Designing a minibinder for a Bacteroidales UPF0102 protein

The target, UPF0102 protein SAMN05660349_03009 or a domain of it: MITFVQIIHMATHNITGKEGEAFARQYLEDKGYRILHCNWRYRHKELDIVASDGKELVVVEVKTRSDNYLVSPLESVDAAKIKCIVSAADVYARKFNVDLSIRFDIIAVVKCADGYRAEHIEDAFYAPLRK

The starting binder, 93 residues long: SRRKKLEEEAIKKIKELADEFNKDLKEAFKEFRKDPDPSKSEELLIKNVLKLLDKYFDKVYDLIENFPSSVFLKLISIAVDLAEEIIKDVLNQ

Predicted complex (target, then binder):
């Protein structure tokens, strides 16, 4: 009983995320970005969207909501996730011999009754300084 | 038009991928019902359903990645609608 409700909830969230990622791709292309990869997976590394604006490699994390509330990107992205994204971007840049600086963006997508809304936060976070 | 024909062919192939997802989902659910310890098997079932969704969408992405973004979004939305109907049908049985 409870398993069915839990499975439906988790599956619905996953499915909404797939639409949000597809919308974010279209949104970025409409703004003039070149999309390099979507849903990039290499070993245990994942990146939602990798794009370029001609000057930078832009790594975009997509956050999708279905309830019409916008959550601050900074409030919804924890330090562990930032570390994972930065690590994955480093692997991507080495694998594809990228010689551009890396910018990290967030796109928050809200699924509305008649379409999608997006908020694009450029330079949403930075790679932590390291030795 | 040629583009319209390619889009229709993609929809047909998405439906075939959805049929494969349906079969895999039913098998995962059948395996869940065989397990005498449902608390542990519930977590495994959730994990397997999410894995099957990832597999389905990975195949859809591979199929449609070269379409223009507006067509890509339309085709993803069709794939999403099919998956939602399948999950609802299987889990309500």
């Amino acid at each position: 009983m409870i398993t069915f409700v839990q499975i439906i909830h988790m599956a619905t969230h996953n499915i909404t995320g797939k639409e949000g990622e597809a919308f974010a791709r279209q949104y970025l292309e409409d703004k003039g970005y070149r999309i390099l990869h979507c849903n990039w997976r290499y070993r245990h590394k994942e990146l939602d969207i990798v794009a370029s604006d001609g000057k930078e490699l832009v790594v975009v994390e997509v956050k999708t909501r279905s309830d019409n509330y916008l959550v601050s990107p900074l409030e919804s992205v924890d330090a562990a996730k930032i570390k994972c994204i930065v690590s994955a971007a480093d692997v991507y840049a080495r694998k594809f011999n990228v010689d551009l600086s890396i910018r990290f963006d967030i796109i928050a997508v809200v699924k509305c009754a008649d379409g999608y809304r997006a908020e694009h936060i450029e330079d949403a976070f930075y790679a932590p300084l390291r030795k | 038009s040629r583009r319209k024909k390619l889009e229709e062919e993609a929809i047909k192939k998405i439906k075939e991928l959805a049929d494969e997802f349906n079969k895999d989902l039913k098998e995962a659910f059948k395996e869940f019902r065989k397990d005498p310890d449902p608390s542990k098997s519930e977590e495994l079932l959730i994990k397997n359903v999410l894995k099957l969704l990832d597999k389905y969408f990975d195949k859809v992405y591979d199929l449609i990645e070269n379409f223009p973004s507006s067509v890509f979004l339309k085709l993803i939305s069709i794939a999403v609608d099919l998956a939602e109907e399948i999950i609802k049908d299987v889990l309500n049985q």

The site is mostly helical. It runs from the target's nonpolar Phe4, Ile7, Met10 and Ile15, past Lys18, Glu19, Ala22 and Phe23, to Arg25 and Glu29, with Asn39, Arg41 and Tyr116 alongside. The binder meets it mainly with helices 2 and 3.

All structures and outcomes here are computed predictions, unverified by measurement. Each round makes replacements in the baseline, the best design so far, and they are carried forward only if the variant is predicted to bind better.

1. Could F57D+E84V give the binder a tighter hold on the target? No, the predicted hold is far looser, with no reliable placement. Phe57 in helix 2 lies against target Lys18, and Glu84 in helix 3 against target Ile15. Aspartate might pair with lysine, but it gives up a broad ring that probably covers the lysine's hydrocarbon stem.

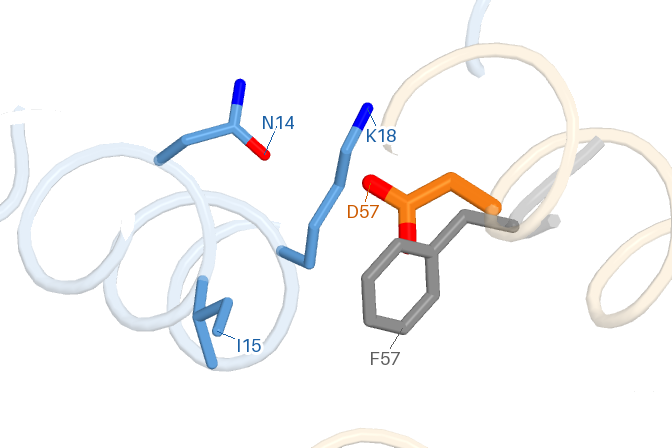
F57D, overlaid on the earlier pose near target Asn14, Ile15 and Lys18, with the old side chain gray, the new one orange and target residues blue. Throughout, dashed lines are the polar contacts of just the one model drawn; only those that persist from model to model count as bonds in the text.

2. Could F32L+L73E strengthen binding? No, it is predicted to reduce binding, and the docking becomes uncertain. Phe32 in helix 1 only grazes target Thr3, while Leu73 in helix 3 rests on target Ala22 and Phe23. A charge on that nonpolar patch may be costly.

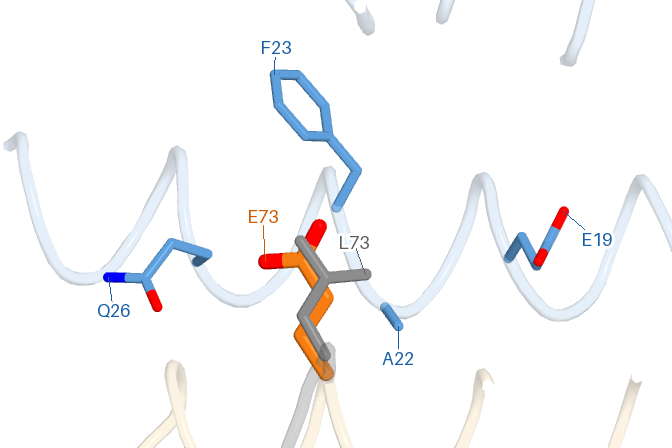
L73E beside target Glu19, Ala22, Phe23 and Gln26.

3. Does F57D+S77H leave the binder binding better or worse than the baseline? Far worse in the prediction, with no dependable pose. The ring against target Lys18 goes again, and Ser77 in helix 3, at the fringe of target Glu19 and Tyr116, grows bulkier. Two large losses cast suspicion on Asp57 without isolating it.

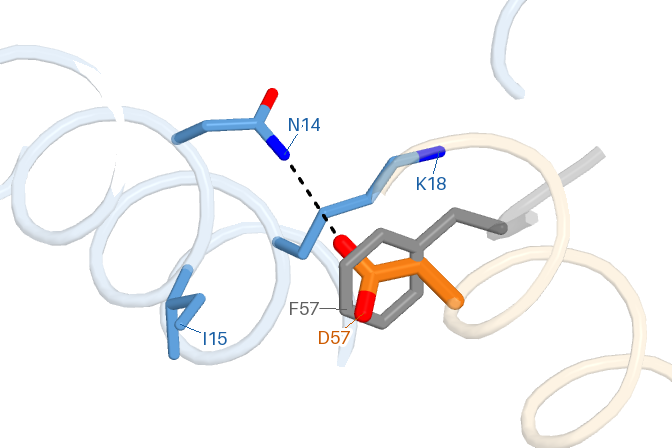
F57D beside target Asn14, Ile15 and Lys18.

4. Does the L73W+I76E variant show enhanced affinity? No, predicted affinity is greatly diminished, and the complex is poorly defined. Ile76 in helix 3 touches target Glu19 and Ala22, so glutamate there could repel Glu19. Tryptophan might also be too large for Leu73's place against target Ala22 and Phe23.

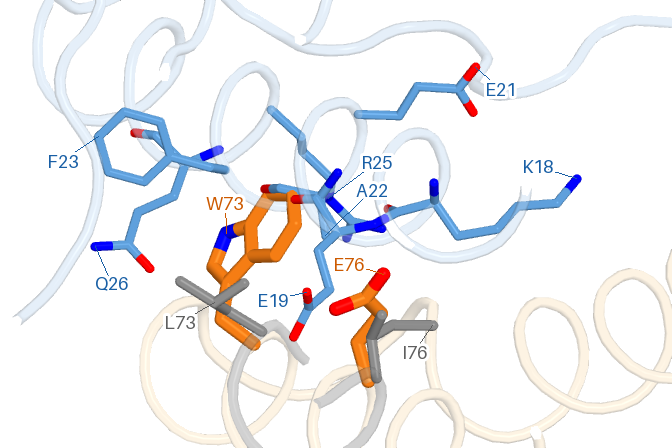
L73W+I76E, overlaid on the earlier pose near target Glu19, Ala22 and Phe23.

5. Should F29V+I87F be considered a gain-of-binding variant? No, it is predicted to lose binding, and its position is unclear. Phe29 in helix 1 meets target Phe4, which valine may be too short to reach. Ile87 in helix 3 only skims target Ala11 and Ile15, and whether a ring fits there is unresolved.

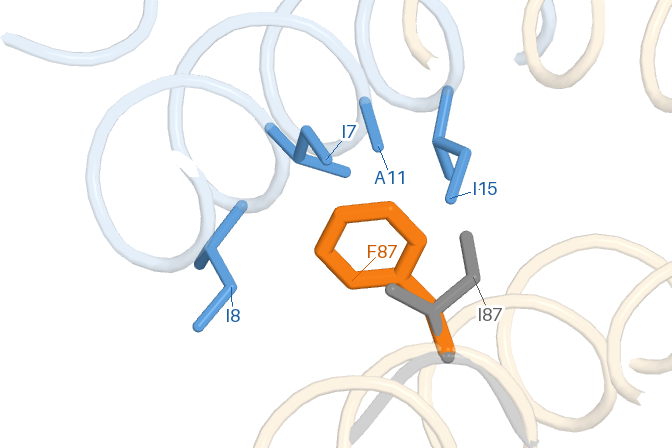
I87F, overlaid on the earlier pose near target Ile7, Ile8, Ala11 and Ile15.

6. Could Y61W+L73V tighten the binder's hold? No, the modelled hold is looser, without a trustworthy pose. Tyr61 in helix 2 leans on Asn39 in a target loop, where tryptophan adds bulk. Valine shortens position 73 and may cover less of target Ala22 and Phe23.

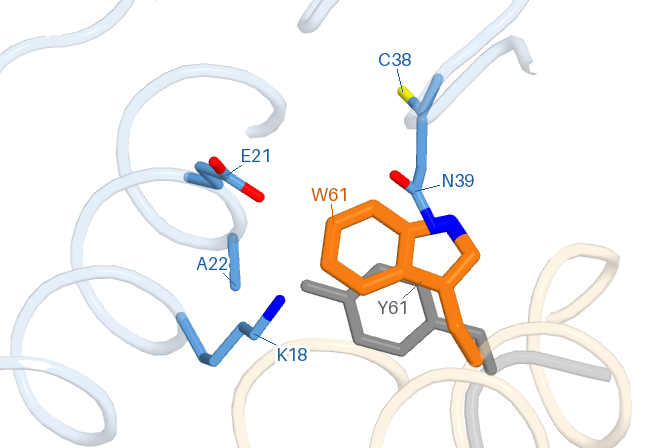
Y61W beside target Lys18, Glu21, Cys38 and Asn39.

7. Could L73I+E84A boost binding? No, binding is expected to fall, and no clear arrangement emerges. Isoleucine branches nearer the backbone than leucine and may fit target Ala22 and Phe23 less well. Alanine removes most of the side chain that Glu84 lays against target Ile15.

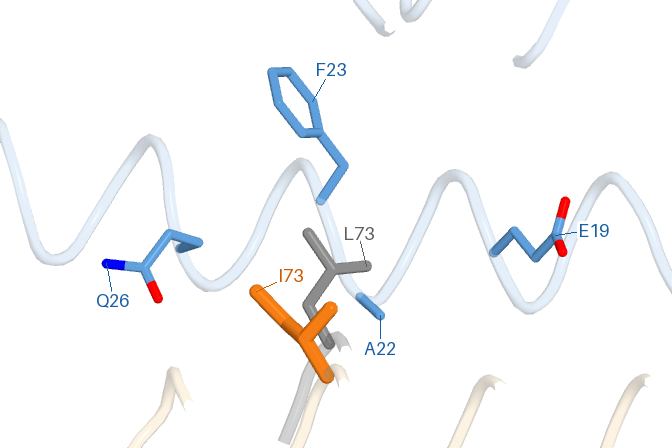
L73I beside target Glu19, Ala22, Phe23 and Gln26.

8. Is binding better or worse with F72Y+I76V? Better, the model predicts, and this becomes the baseline. In helix 3, Tyr72 keeps phenylalanine's contacts with target Ala22 and Arg25. The smaller Val76 retains target Glu19 and Ala22 and adds Lys18, perhaps letting the helix settle closer. Binder Leu50 loses target Met10. Neither replacement can be credited alone.

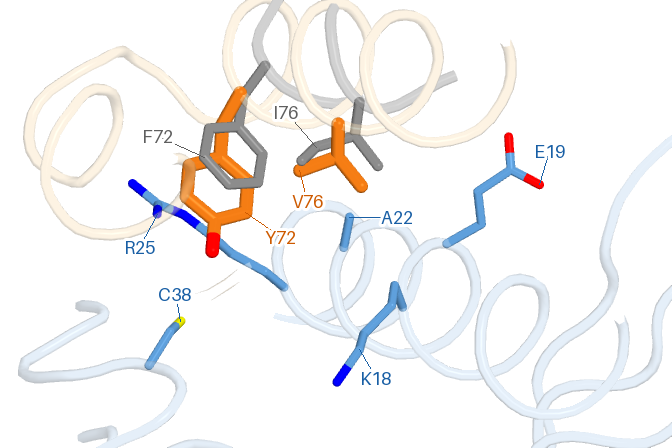
F72Y+I76V beside target Lys18, Glu19, Ala22 and Arg25.

9. Does L50P+F67Y enhance affinity? No, computed affinity is diminished, and the pose is in doubt. Leu50 sits within helix 2 against target Asn14, and proline tends to disrupt helices. Phe67, in a loop, hydrogen-bonds to target Arg25 through its backbone, which tyrosine could in principle do too.

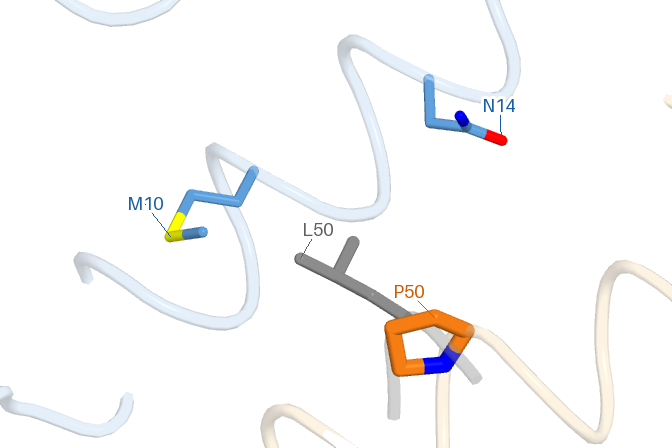
L50P beside target Met10 and Asn14.

10. Is I46V+Y61E a gain-of-binding variant? No, it is expected to lose binding, with no firm placement. Both replacements shrink helix 2 side chains, Ile46 against target Met10 and Tyr61 against target Asn39. Reduced coverage at either could explain the loss.

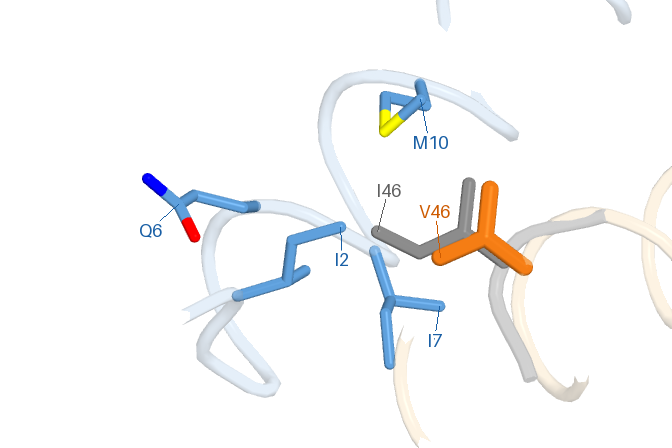
I46V beside target Gln6, Ile7 and Met10.

11. Could D58T+V80E give a tighter hold? No, a far looser one is predicted, and the docking is unreliable. Threonine cannot keep the salt bridge from Asp58 in helix 2 to target Arg41. Val80 in helix 3 faces target Ile15 and Glu19, so glutamate would probably put acid against acid.

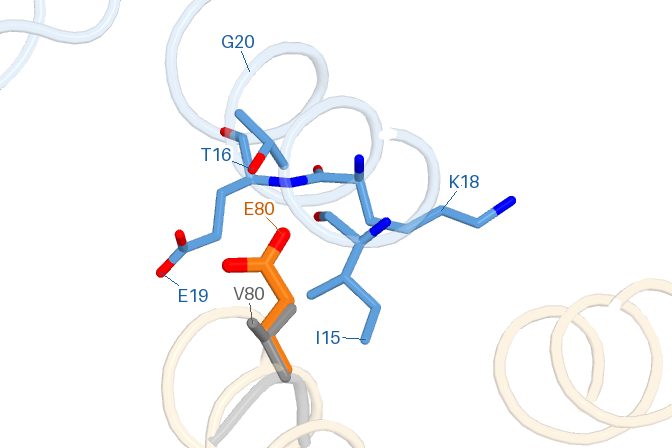
V80E, overlaid on the earlier pose near target Ile15, Lys18 and Glu19.

12. Could F32Y+S69G strengthen binding? No, modelled binding stays about level, so neither replacement is kept. Tyr32 makes fuller contact with target Phe4. Ser69 in helix 3 hydrogen-bonds to target Arg25 and Glu29 and touches Gln26, whereas glycine has only a backbone bond to Glu29. The serine side chain may be dispensable, or the changes may cancel.

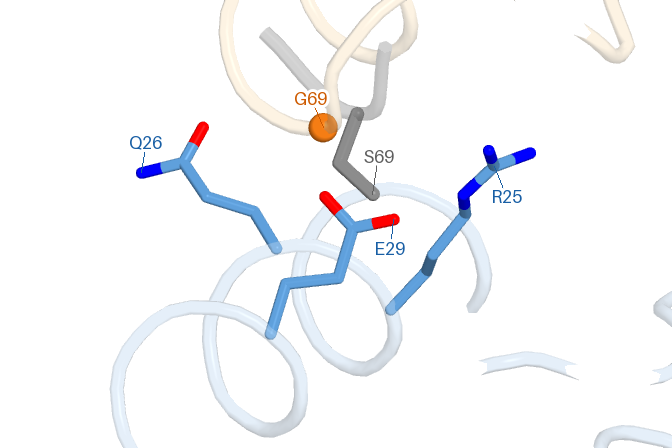
S69G beside target Arg25, Gln26 and Glu29.

13. Does S69G+L73F leave binding better or worse? Far better in the prediction, making it the new baseline. Gly69 again bonds to target Glu29 through its backbone. Phe73 keeps target Ala22 and Phe23 and extends to Gln26 and Tyr116. Its flat ring plausibly suits this aromatic neighborhood, and round 12 points to it as the main contributor, though it is never tested alone.

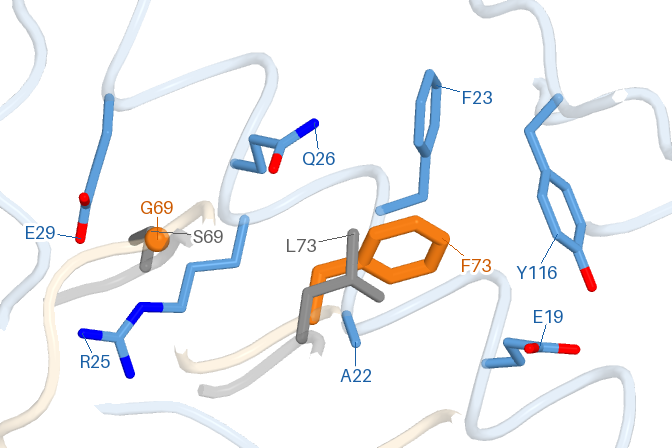
S69G+L73F beside target Ala22, Phe23, Gln26, Glu29 and Tyr116.

14. Does the F32Y+L50N variant show enhanced affinity? No, predicted affinity is diminished. Tyr32 touches target Phe4 as phenylalanine does, and Asn50 turns leucine's contact with target Asn14 into a hydrogen bond. Binder Leu91 loses target Ile7, but the contacts give no clear cause.

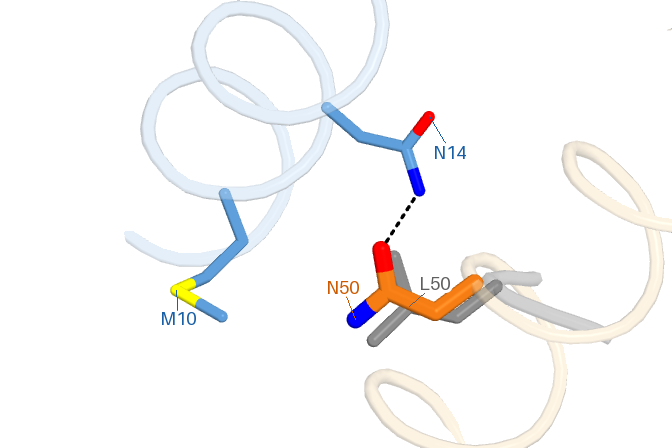
L50N beside target Met10 and Asn14.

15. Should S77M+K88T count as a gain-of-binding variant? No, a large loss is predicted. Met77 touches target Glu19 but lacks serine's hydrogen bond to it, and position 88 has no lasting target contact either way. Binder Leu50 regains target Met10, while binder Glu84 comes close to target Glu19. Added bulk and like charge around that acid may be responsible.

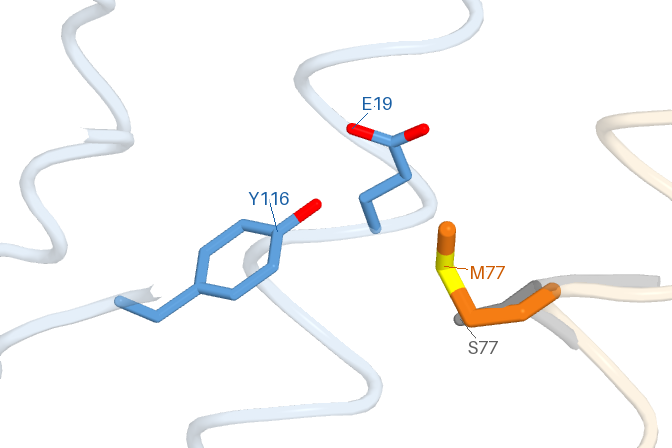
S77M beside target Glu19 and Tyr116.

16. Could L50N+V80G tighten the hold? Yes, the predicted hold is far tighter, and this becomes the baseline. Asn50 hydrogen-bonds to target Asn14 and touches Met10, while Gly80 nearly gives up valine's contacts with target Ile15 and Glu19. Binder Leu53 and Asp54 gain target Asn14, and binder Phe29 gains target Ile7. Binder Phe32, Phe73 and Ser77 lose their respective links to target Phe4, Gln26 and Glu19. Since Asn50 also appears in round 14's loss, its value may depend on context, with glycine perhaps making room for the helices to reseat.

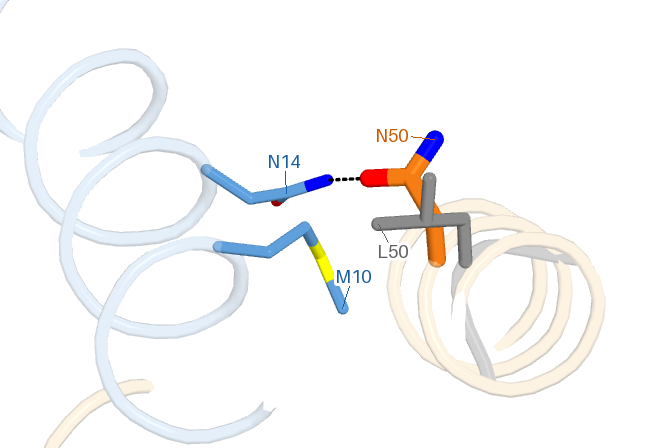
L50N beside target Met10 and Asn14.

17. Could N50R+V76Q boost binding? No, it is predicted to reduce binding sharply, leaving no credible pose. Arginine may be too long to reproduce Asn50's fit with target Met10 and Asn14. Glutamine puts a longer, polar group where Val76 nestles among target Lys18, Glu19 and Ala22.

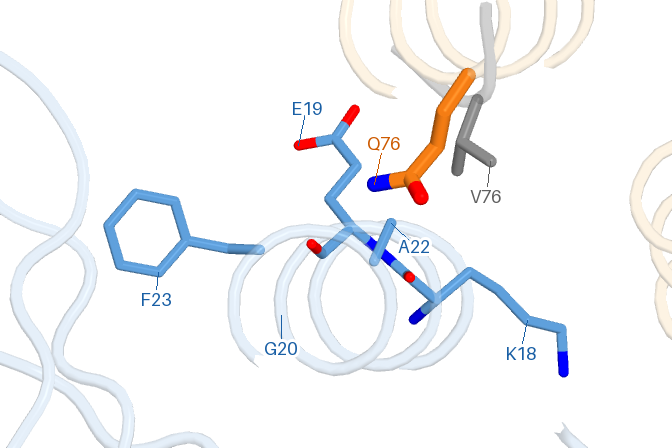
V76Q, overlaid on the earlier pose near target Lys18, Glu19 and Ala22.

The best design comes from round 16 and carries L50N+S69G+F72Y+L73F+I76V+V80G. It is predicted to bind far better than the start, with a confidently modelled interface.

Its sequence: SRRKKLEEEAIKKIKELADEFNKDLKEAFKEFRKDPDPSKSEELLIKNVNKLLDKYFDKVYDLIENFPGSVYFKLVSIAGDLAEEIIKDVLNQ

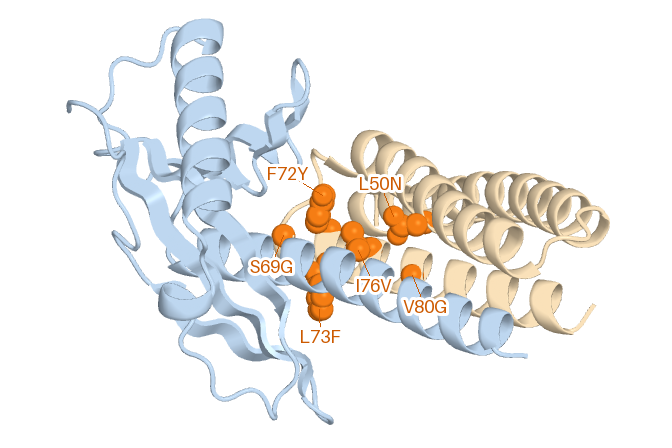
The final complex, with the target pale blue, the binder pale orange and side chains that differ from the start as orange spheres.

What does this target want? Because replacements come in pairs, the preferences are inferred. The predictions favor nonpolar binder residues at 29, 45, 46, 49, 53 and 91 over the target's stretch from Phe4 to Ile15, and Phe57 against target Ile15 and Lys18. They favor Asn50, paired with Gly80, bonding to target Asn14, and acids at 54 and 58 facing target Lys18 and Arg41. Around target Ala22, they favor Tyr72, a compact Val76, and Phe73 reaching target Phe23 and Tyr116. Backbone bonds from binder positions 65, 67 and 69 engage target Arg25 and Glu29.

The predictions disfavor variants with acids at binder positions 57, 73, 76 or 80, proline or arginine at 50, glutamine at 76, bulk at 77, or a replaced Tyr61. Crowding target Glu19 looks especially risky, although the final design tolerates its own Asp81 nearby.